The target was the ribonuclease P protein component from Cyanophyceae.

Target sequence: MALPKRHRLTRNRDFVAVRRLGQRASSAVLRAGVRPRNSNGGRLPSRFGITVSQKVSKRAVVRNRLKRRVSAAIQALLPRLKNDLDVVIVLRSAAIQCDYEQLLQQLKQLLLELEVLNGDP

Starting nanobody, numbered sequentially along the chain: QVQLVESGGGLVQAGGSLRLSCGASGTTSGIVRMGWYRQASGKQRELVASIWSNGYIDYADSVKGRFTISRDNAKNTVYLQMNSLKPEDTAVYYCKATQLLGDYTESYWGQGTQVTVSS

Co-folded model of the target and the binder:
Amino acid sequence: MALPKRHRLTRNRDFVAVRRLGQRASSAVLRAGVRPRNSNGGRLPSRFGITVSQKVSKRAVVRNRLKRRVSAAIQALLPRLKNDLDVVIVLRSAAIQCDYEQLLQQLKQLLLELEVLNGDP
Amino acid sequence: QVQLVESGGGLVQAGGSLRLSCGASGTTSGIVRMGWYRQASGKQRELVASIWSNGYIDYADSVKGRFTISRDNAKNTVYLQMNSLKPEDTAVYYCKATQLLGDYTESYWGQGTQVTVSS
Repeated sequence: MALPKRHRLTRNRDFVAVRRLGQRASSAVLRAGVRPRNSNGGRLPSRFGITVSQKVSKRAVVRNRLKRRVSAAIQALLPRLKNDLDVVIVLRSAAIQCDYEQLLQQLKQLLLELEVLNGDP
Repeated sequence: QVQLVESGGGLVQAGGSLRLSCGASGTTSGIVRMGWYRQASGKQRELVASIWSNGYIDYADSVKGRFTISRDNAKNTVYLQMNSLKPEDTAVYYCKATQLLGDYTESYWGQGTQVTVSS
């Protein structure tokens, strides 16, 4: 299932804001950035943007499959998400060789480091 | 390089108040987040409060309504006002700053200041 619309980051300016002004973490497989949304009201859903460059694969089928795997991993983590955050996930070439479980564990590790997830349930 | 200096810790009775401060010096451009973490004996270091460069403030649930983080923009200083202190708040409190340096982020920690709340 694709991410619910309320959890999707879609506008280029929002991707740029996370890239320029966000806190960052990385692994061999993924890079991640996080920045709070422009609201101190609390309770806005956190949003995710997923990018896979043509340097990872020139084939759109491969890039879209990777995006779907990361989306599924984010969906598995939804119960643990904090609110009010914009998050950008960038896949690196090594992600092609990962199965779903490996991507989930790498993503979980980075999101814990960035304090995007609430602590261990 | 960023250097962080904390002050304001001490011994206080339950129900009392303390105010922590943390000044940042050195090359402070690119700091996007400053905050306070605490570590009680035998426990993991945990976030208490942080303030981001866009003004967003995040608090741990255990301190909401009792603690207030604030920033003096002119001095690169953050404060933690701690009211209604409980013995459970006893910990070493650390200041953290997060700085963007090109394509990566660096984190800097202060040396910590002890807060002890007696019953």

All structures and binding outcomes below were predicted computationally, and none was measured in an experiment.

## Variant 1: position 105

Changing T to V at position 105, in the binder's CDR3, was predicted to destabilize the complex severely. T105 had rested against target Q23 and R24 and hydrogen bonded to the R24 backbone, whereas the variant could not be placed reliably on the target. Valine is similar in size but lacks the hydroxyl, so polarity may have mattered here, though that does not prove this particular bond essential. The starting design remained the baseline.

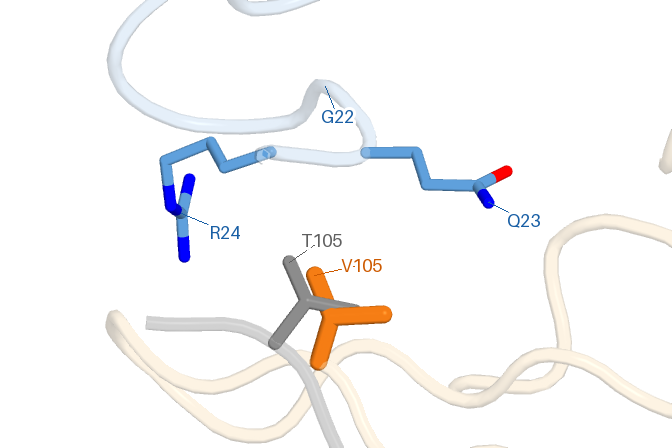
T to V at position 105 near target G22, Q23 and R24, with the old side chain gray, the new one orange and target residues blue. These views use one predicted model apiece and draw its polar contacts as dashes; the description keeps to bonds found in a majority of the models.

## Variant 2: positions 33, 98 and 100

This variant combined R to K at position 33, T to V at position 98 and L to K at position 100. Predicted binding was stronger, and it became the baseline.

In CDR1, K33 preserved the hydrogen bond to target Q23 and the salt bridge to target E115. In CDR3, V98 leaned on target Q23 as threonine had. K100 traded leucine's contacts with target L21 and R24 for one with R20, while sitting near the like charge of R24. Binder V32 and W52 also reached target L21 and G22, respectively, and a backbone hydrogen bond to target R24 passed from binder G102 to D103. No single edit could be credited.

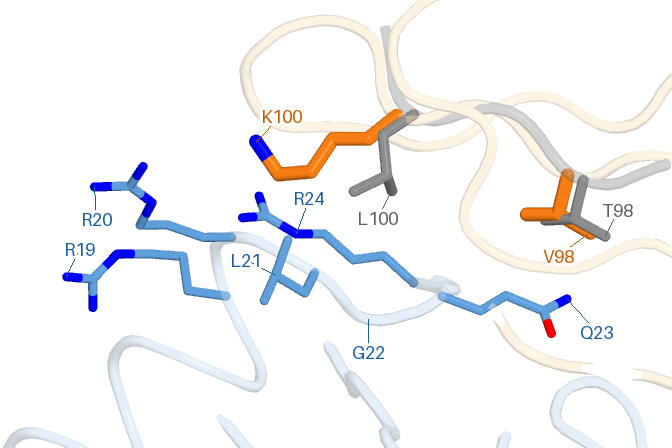
L to K at position 100 and T to V at position 98, beside target R19 through R24.

## Variant 3: positions 52 and 54

With W to L at position 52 and N to F at position 54, predicted affinity was far lower. In the baseline's CDR2, W52 covered target G22, Q23, V34, R35 and P36, and N54 hydrogen bonded to the P36 backbone. The variant had no dependable binding mode. Leucine offers less surface than tryptophan and phenylalanine's side chain cannot make that bond, so either edit could have been responsible. Neither was kept.

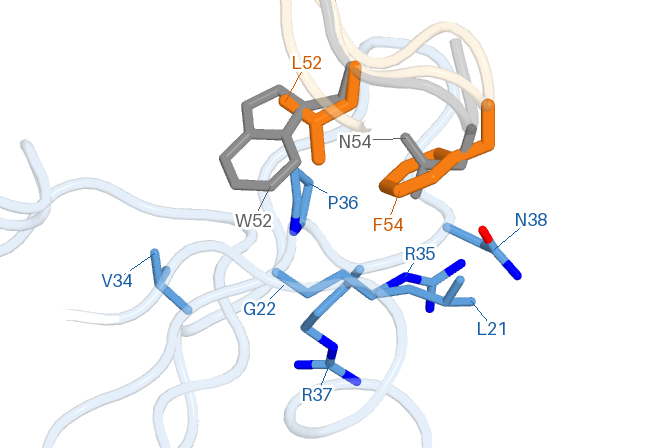
W to L at position 52 and N to F at position 54, overlaid on the baseline pose near target V34, R35 and P36.

## Variant 4: positions 32, 52 and 58

The edits were V to M at position 32, W to Q at position 52 and D to Y at position 58. Together they were predicted to be strongly deleterious, and all were dropped. Binder V32 had touched target L21, and binder D58 had formed a salt bridge with target K82. Afterward, no convincing complex emerged. Replacing W52's broad ring with a flexible polar group was a plausible cause, but its effect could not be separated from the others.

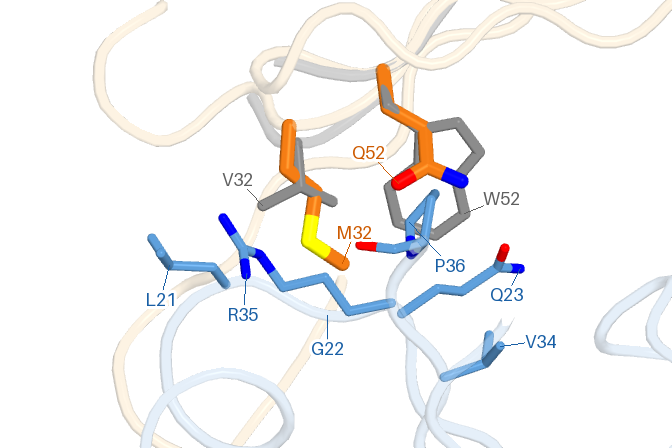
W to Q at position 52 and V to M at position 32, superimposed on the baseline pose by target L21 through Q23 and V34 through P36.

## Variant 5: position 33

Reverting K to R at position 33 was predicted to be neutral, so the baseline kept lysine. Both residues bonded to target Q23 and paired with target E115, suggesting that either long, positive side chain suited the site. Elsewhere, binder K100 gained a hydrogen bond to the target R19 backbone, and binder W52 lost touch with target G22.

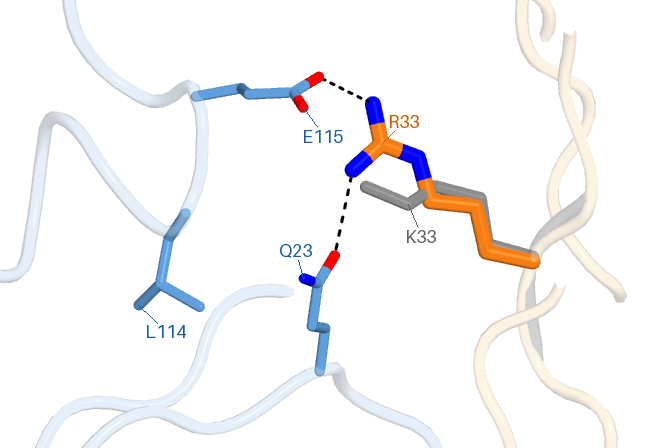
K to R at position 33, with target Q23, L114 and E115.

## Variant 6: position 103

After D to N at position 103, predicted affinity was about the same. This CDR3 residue hydrogen bonded to target R24 through its own backbone in both cases, which probably explains why removing the side chain's charge mattered little. D103 stayed.

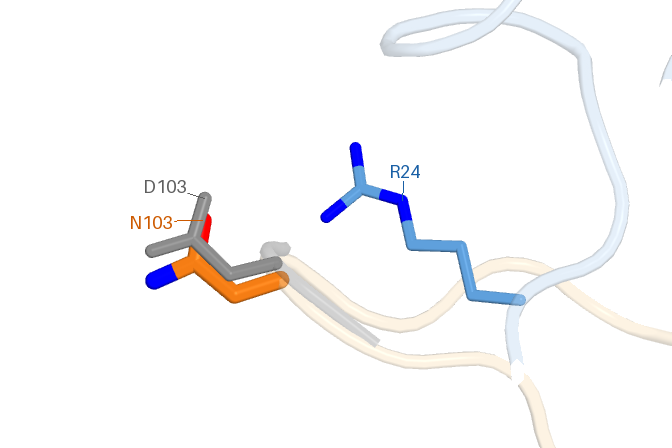
D to N at position 103, next to target R24.

## Variant 7: position 98

Swapping V to I at position 98 left predicted binding essentially unchanged. Each side chain lay against target Q23, so the extra carbon apparently fitted without adding anything useful. The baseline retained valine.

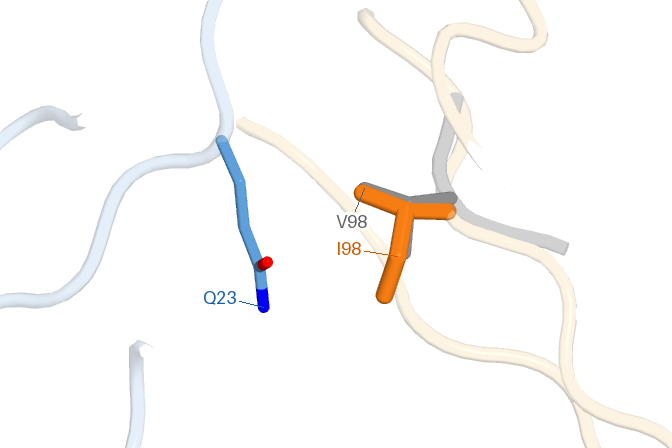
V to I at position 98, beside target Q23.

## Variant 8: positions 54 and 56

When N to Y at position 54 was paired with Y to R at position 56, the modelled interface deteriorated sharply. Binder N54 had bonded to the target P36 backbone, while binder Y56 had lain against target P36 and D84 and hydrogen bonded to D84. The variant's placement was uncertain. Arginine might seem a natural partner for that aspartate, but losing the ring at 56, adding bulk at 54, or both may have spoiled the fit. Both edits were discarded.

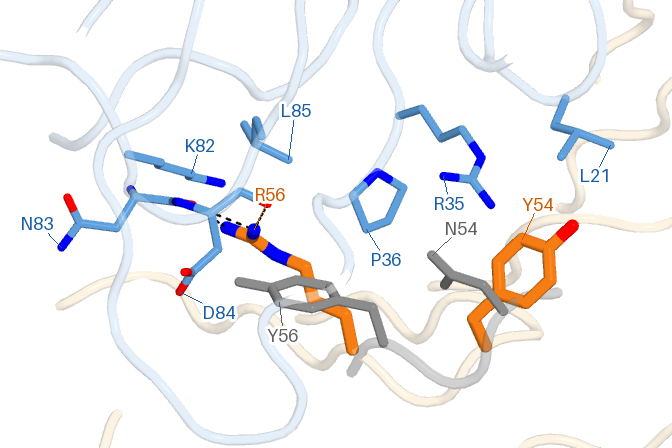
Y to R at position 56 and N to Y at position 54, near target P36, N83 and D84.

## Variant 9: position 52

On its own, W to Y at position 52 made predicted binding much weaker. Of the target patch that tryptophan had covered, tyrosine reached only P36. Binder N54 also lost its hydrogen bond to the target backbone, and binder K100 replaced V32 against target L21. Aromatic character alone seemed insufficient: the larger indole probably spanned the patch and held its neighbours in position. W52 stayed.

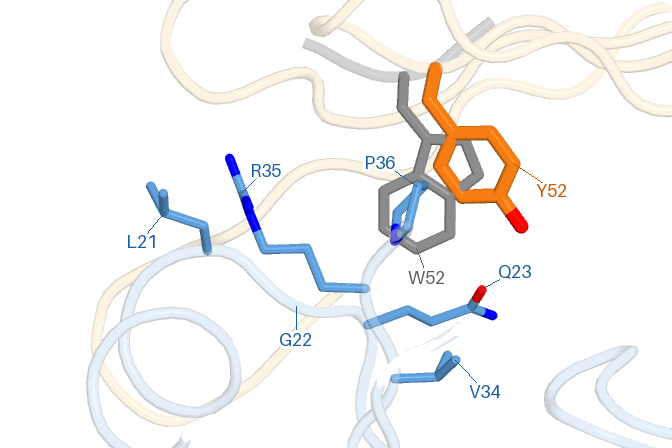
W to Y at position 52, among target G22, Q23, V34, R35 and P36.

## Variant 10: positions 32 and 100

Combining V to I at position 32 with K to I at position 100 was predicted to stabilize the complex, giving a new baseline. Where V32 had met target L21, I32 settled against target G22 and Q23. I100 took over L21, giving up lysine's contact with target R20. The backbone bond to target R24 returned from binder D103 to G102, and binder W52 left target G22.

Better nonpolar packing and removal of a positive charge near target R24 were both reasonable explanations, though neither edit was tested alone.

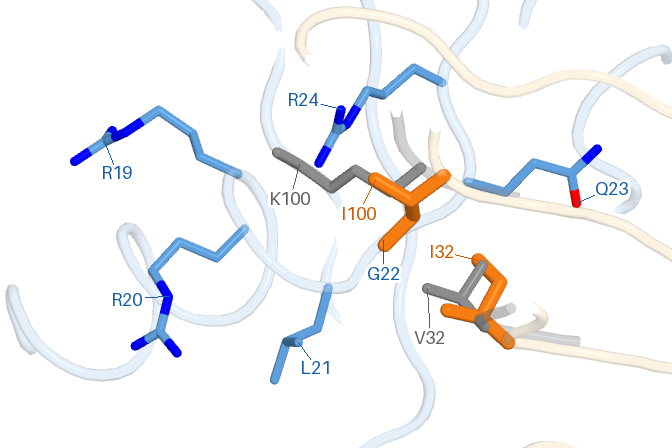
K to I at position 100 and V to I at position 32, along target R19 through R24.

## Variant 11: position 100

The edit I to L at position 100 was predicted to be neutral and was not adopted. Isoleucine had sat against target L21, whereas leucine only grazed R20, L21, G22 and R24. Binder I32 lost target G22, but binder K96 gained a salt bridge with target E115, perhaps offsetting the looser packing.

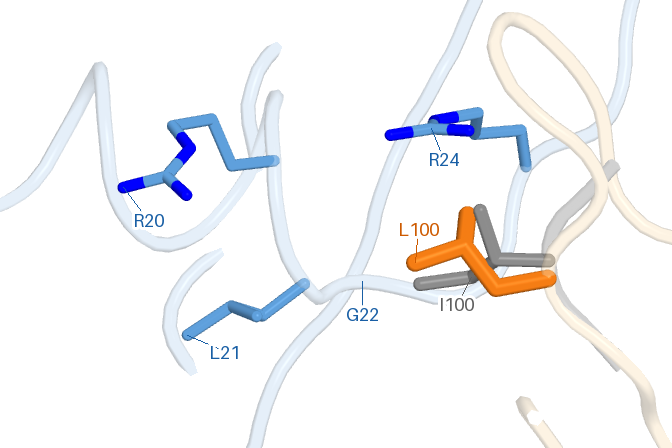
I to L at position 100, with target R20, L21, G22 and R24.

## Variant 12: position 32

With I to Q at position 32, predicted affinity was lower. Glutamine gave up the contacts with target G22 and Q23 and merely brushed L21. Binder W52 lost target V34 and R35, and binder Y56 lost its hydrogen bond to target D84. New contacts, from Y56 to target N83 and L85 and from binder L47 to target E115, did not make up the difference. A compact hydrophobic residue here probably helped seat CDR2, and I32 was retained.

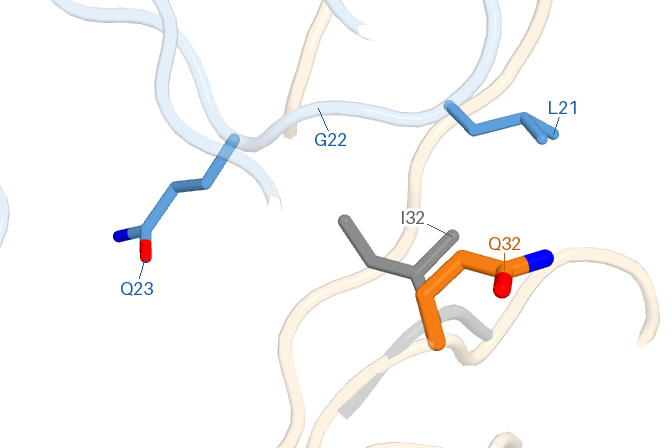
I to Q at position 32, near target L21, G22 and Q23.

## Variant 13: positions 56, 100 and 107

This variant carried Y to H at position 56, I to L at position 100 and S to D at position 107. The modelled interface deteriorated, so the baseline stood. H56 still touched target P36 and D84 but lacked tyrosine's hydrogen bond to D84. L100 kept the contact with target L21, and position 107 remained only marginally in reach of target Q23. Since the leucine edit alone had been neutral, histidine was the leading suspect, although it was not isolated.

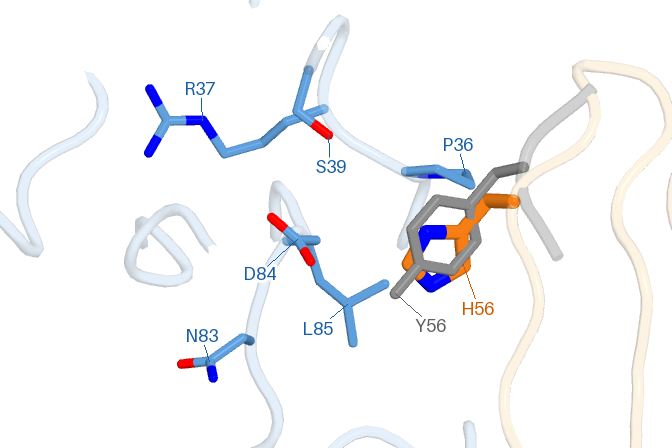
Y to H at position 56, beside target P36, N83, D84 and L85.

## Variant 14: positions 58, 98 and 102

Together, D to W at position 58, V to F at position 98 and G to S at position 102 made little difference to predicted binding. W58 replaced the salt bridge to target K82 with packing against it, and F98 stayed on target Q23. S102 lost the backbone bond to target R24, which binder L101 picked up. The interface seemed to accommodate the larger rings, though gains and losses might have cancelled. None of the edits was carried forward.

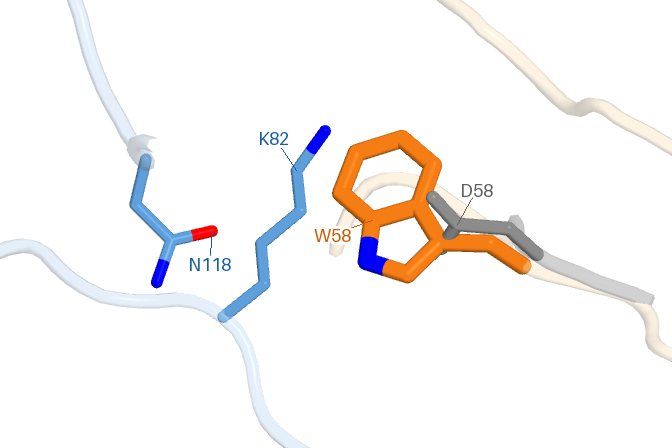
D to W at position 58, with target K82 and N118.

## Variant 15: positions 56 and 102

Making Y to D at position 56 alongside G to N at position 102 was predicted to be highly deleterious. Binder Y56 had engaged target P36 and D84, and binder G102 had bonded to target R24, but the variant found no trustworthy orientation. Aspartate removed the ring and could have repelled target D84, while replacing glycine might have restricted CDR3. The baseline was unchanged.

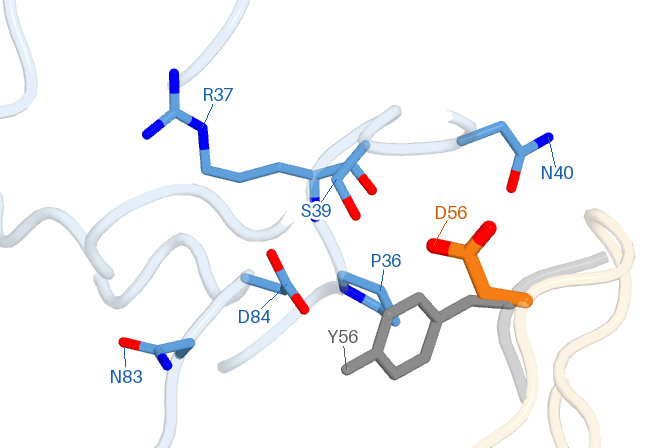
Y to D at position 56, laid over the baseline pose near target P36, N83 and D84.

## Variant 16: positions 58, 103 and 104

The edits were D to V at position 58, D to S at position 103 and Y to K at position 104. Predicted binding was weaker, and they were set aside. V58 lost the salt bridge with target K82 and made no lasting contact in its place. Positions 103 and 104 only skimmed target R24, before and after. The missing ion pair, or a more positive binder facing basic target residues, could have accounted for the decline.

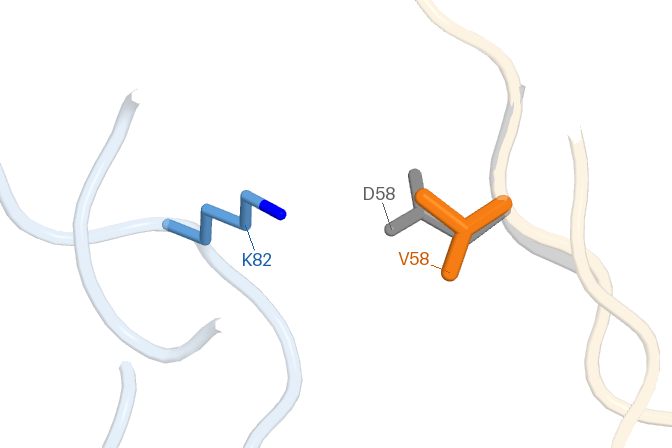
D to V at position 58, near target K82.

## Variant 17: position 53

Changing S to D at position 53 was predicted to be beneficial, and this variant became the baseline. Serine had made no consistent contact, whereas aspartate formed a salt bridge with target R35. Nearby, binder Y56 switched its hydrogen bond from target D84 to the N83 backbone. The gain probably came from giving an unused CDR2 position a complementary charge while preserving W52's packing.

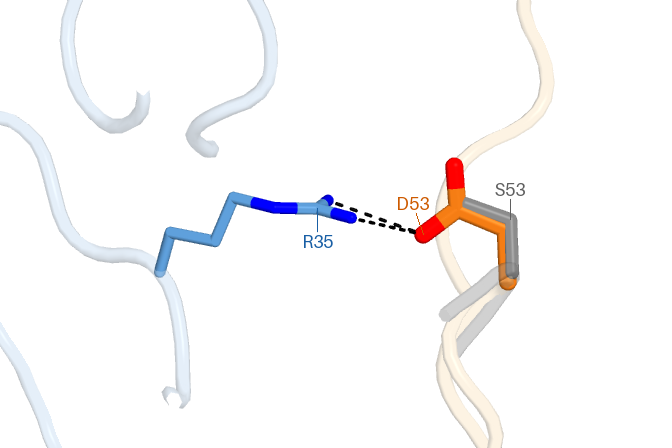
S to D at position 53, beside target R35.

## Variant 18: position 100

After I to T at position 100, the modelled interface was about as favorable as before, and I100 stayed. Threonine exchanged packing against target L21 for a hydrogen bond to the target G22 backbone. Binder I32, L47 and D58 gained packing with target L21, E115 and K82, respectively. Binder T105 lost both its contact with target Q23 and its bond to the R24 backbone, so these appeared dispensable in this setting.

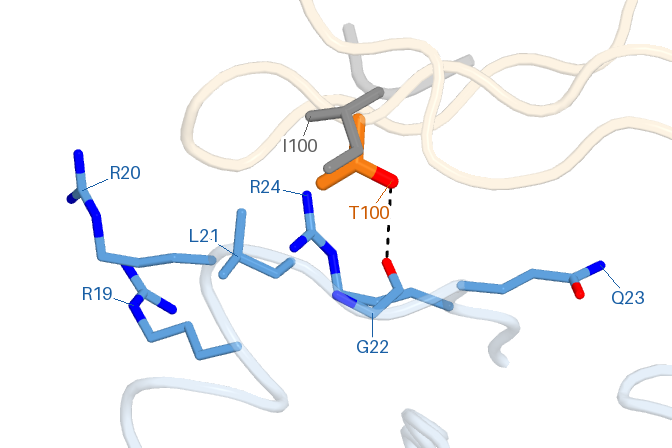
I to T at position 100, alongside target R19 through R24.

## Variant 19: positions 98 and 105

Pairing V to D at position 98 with T to E at position 105 was predicted to destabilize the complex greatly, and neither edit was kept. D98 hardly reached target Q23, which valine had rested against. E105 kept the bond to the target R24 backbone but lay against R24 instead of Q23. Binder I32 also lost target Q23 while gaining L21, and binder W52 lost target V34. The acidic side chains may have been costly to bury around target Q23, although their separate effects were unknown.

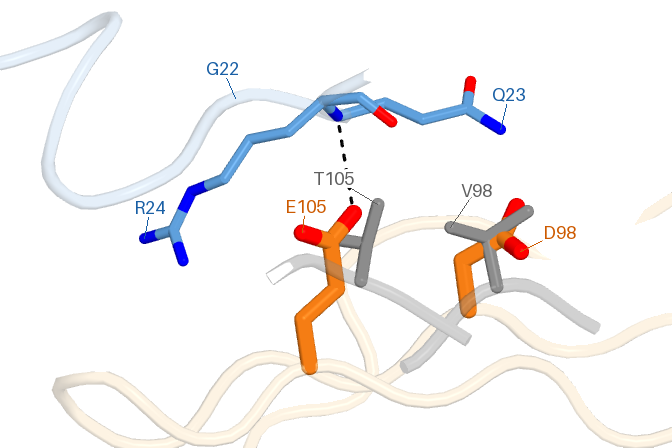
T to E at position 105 and V to D at position 98, with target G22, Q23 and R24.

## The resulting design

Variant 17 was the best overall, with a confidently modelled interface and much stronger predicted binding than the start. It carried V to I at position 32, R to K at position 33, S to D at position 53, T to V at position 98 and L to I at position 100.

Final sequence: QVQLVESGGGLVQAGGSLRLSCGASGTTSGIIKMGWYRQASGKQRELVASIWDNGYIDYADSVKGRFTISRDNAKNTVYLQMNSLKPEDTAVYYCKAVQILGDYTESYWGQGTQVTVSS

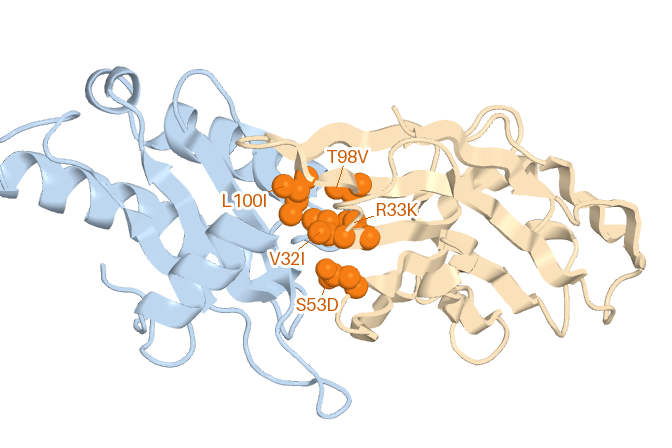
The whole final complex, with the target pale blue, the binder pale orange and side chains that differ from the start as orange spheres.

## What this target wants

In CDR2, the predictions favored tryptophan at 52 across target V34, R35 and P36, with aspartate at 53 pairing with R35. They also favored keeping binder N54 against the target P36 backbone and binder Y56 between target P36 and the N83 to L85 stretch, although that evidence came from combined edits. Position 58 seemed best kept in contact with target K82, by charge or by packing.

Around target L21 through R24, the predictions favored a branched hydrophobic residue at binder position 32, a nonpolar one at 98 and threonine at 105. Either lysine or arginine at 33 linked target Q23 and E115, and the binder's unedited framework residue Y37 also engaged E115. Position 100 was permissive, accepting isoleucine, leucine or threonine.

The predictions argued against a smaller residue at 52, even tyrosine, and against glutamine at 32 or valine at 105. They also disfavored the combinations that put bulky rings at 54, replaced the tyrosine at 56 or placed acids at both 98 and 105. Negative charge was predicted to help where it had a specific partner, as binder D53 had in target R35.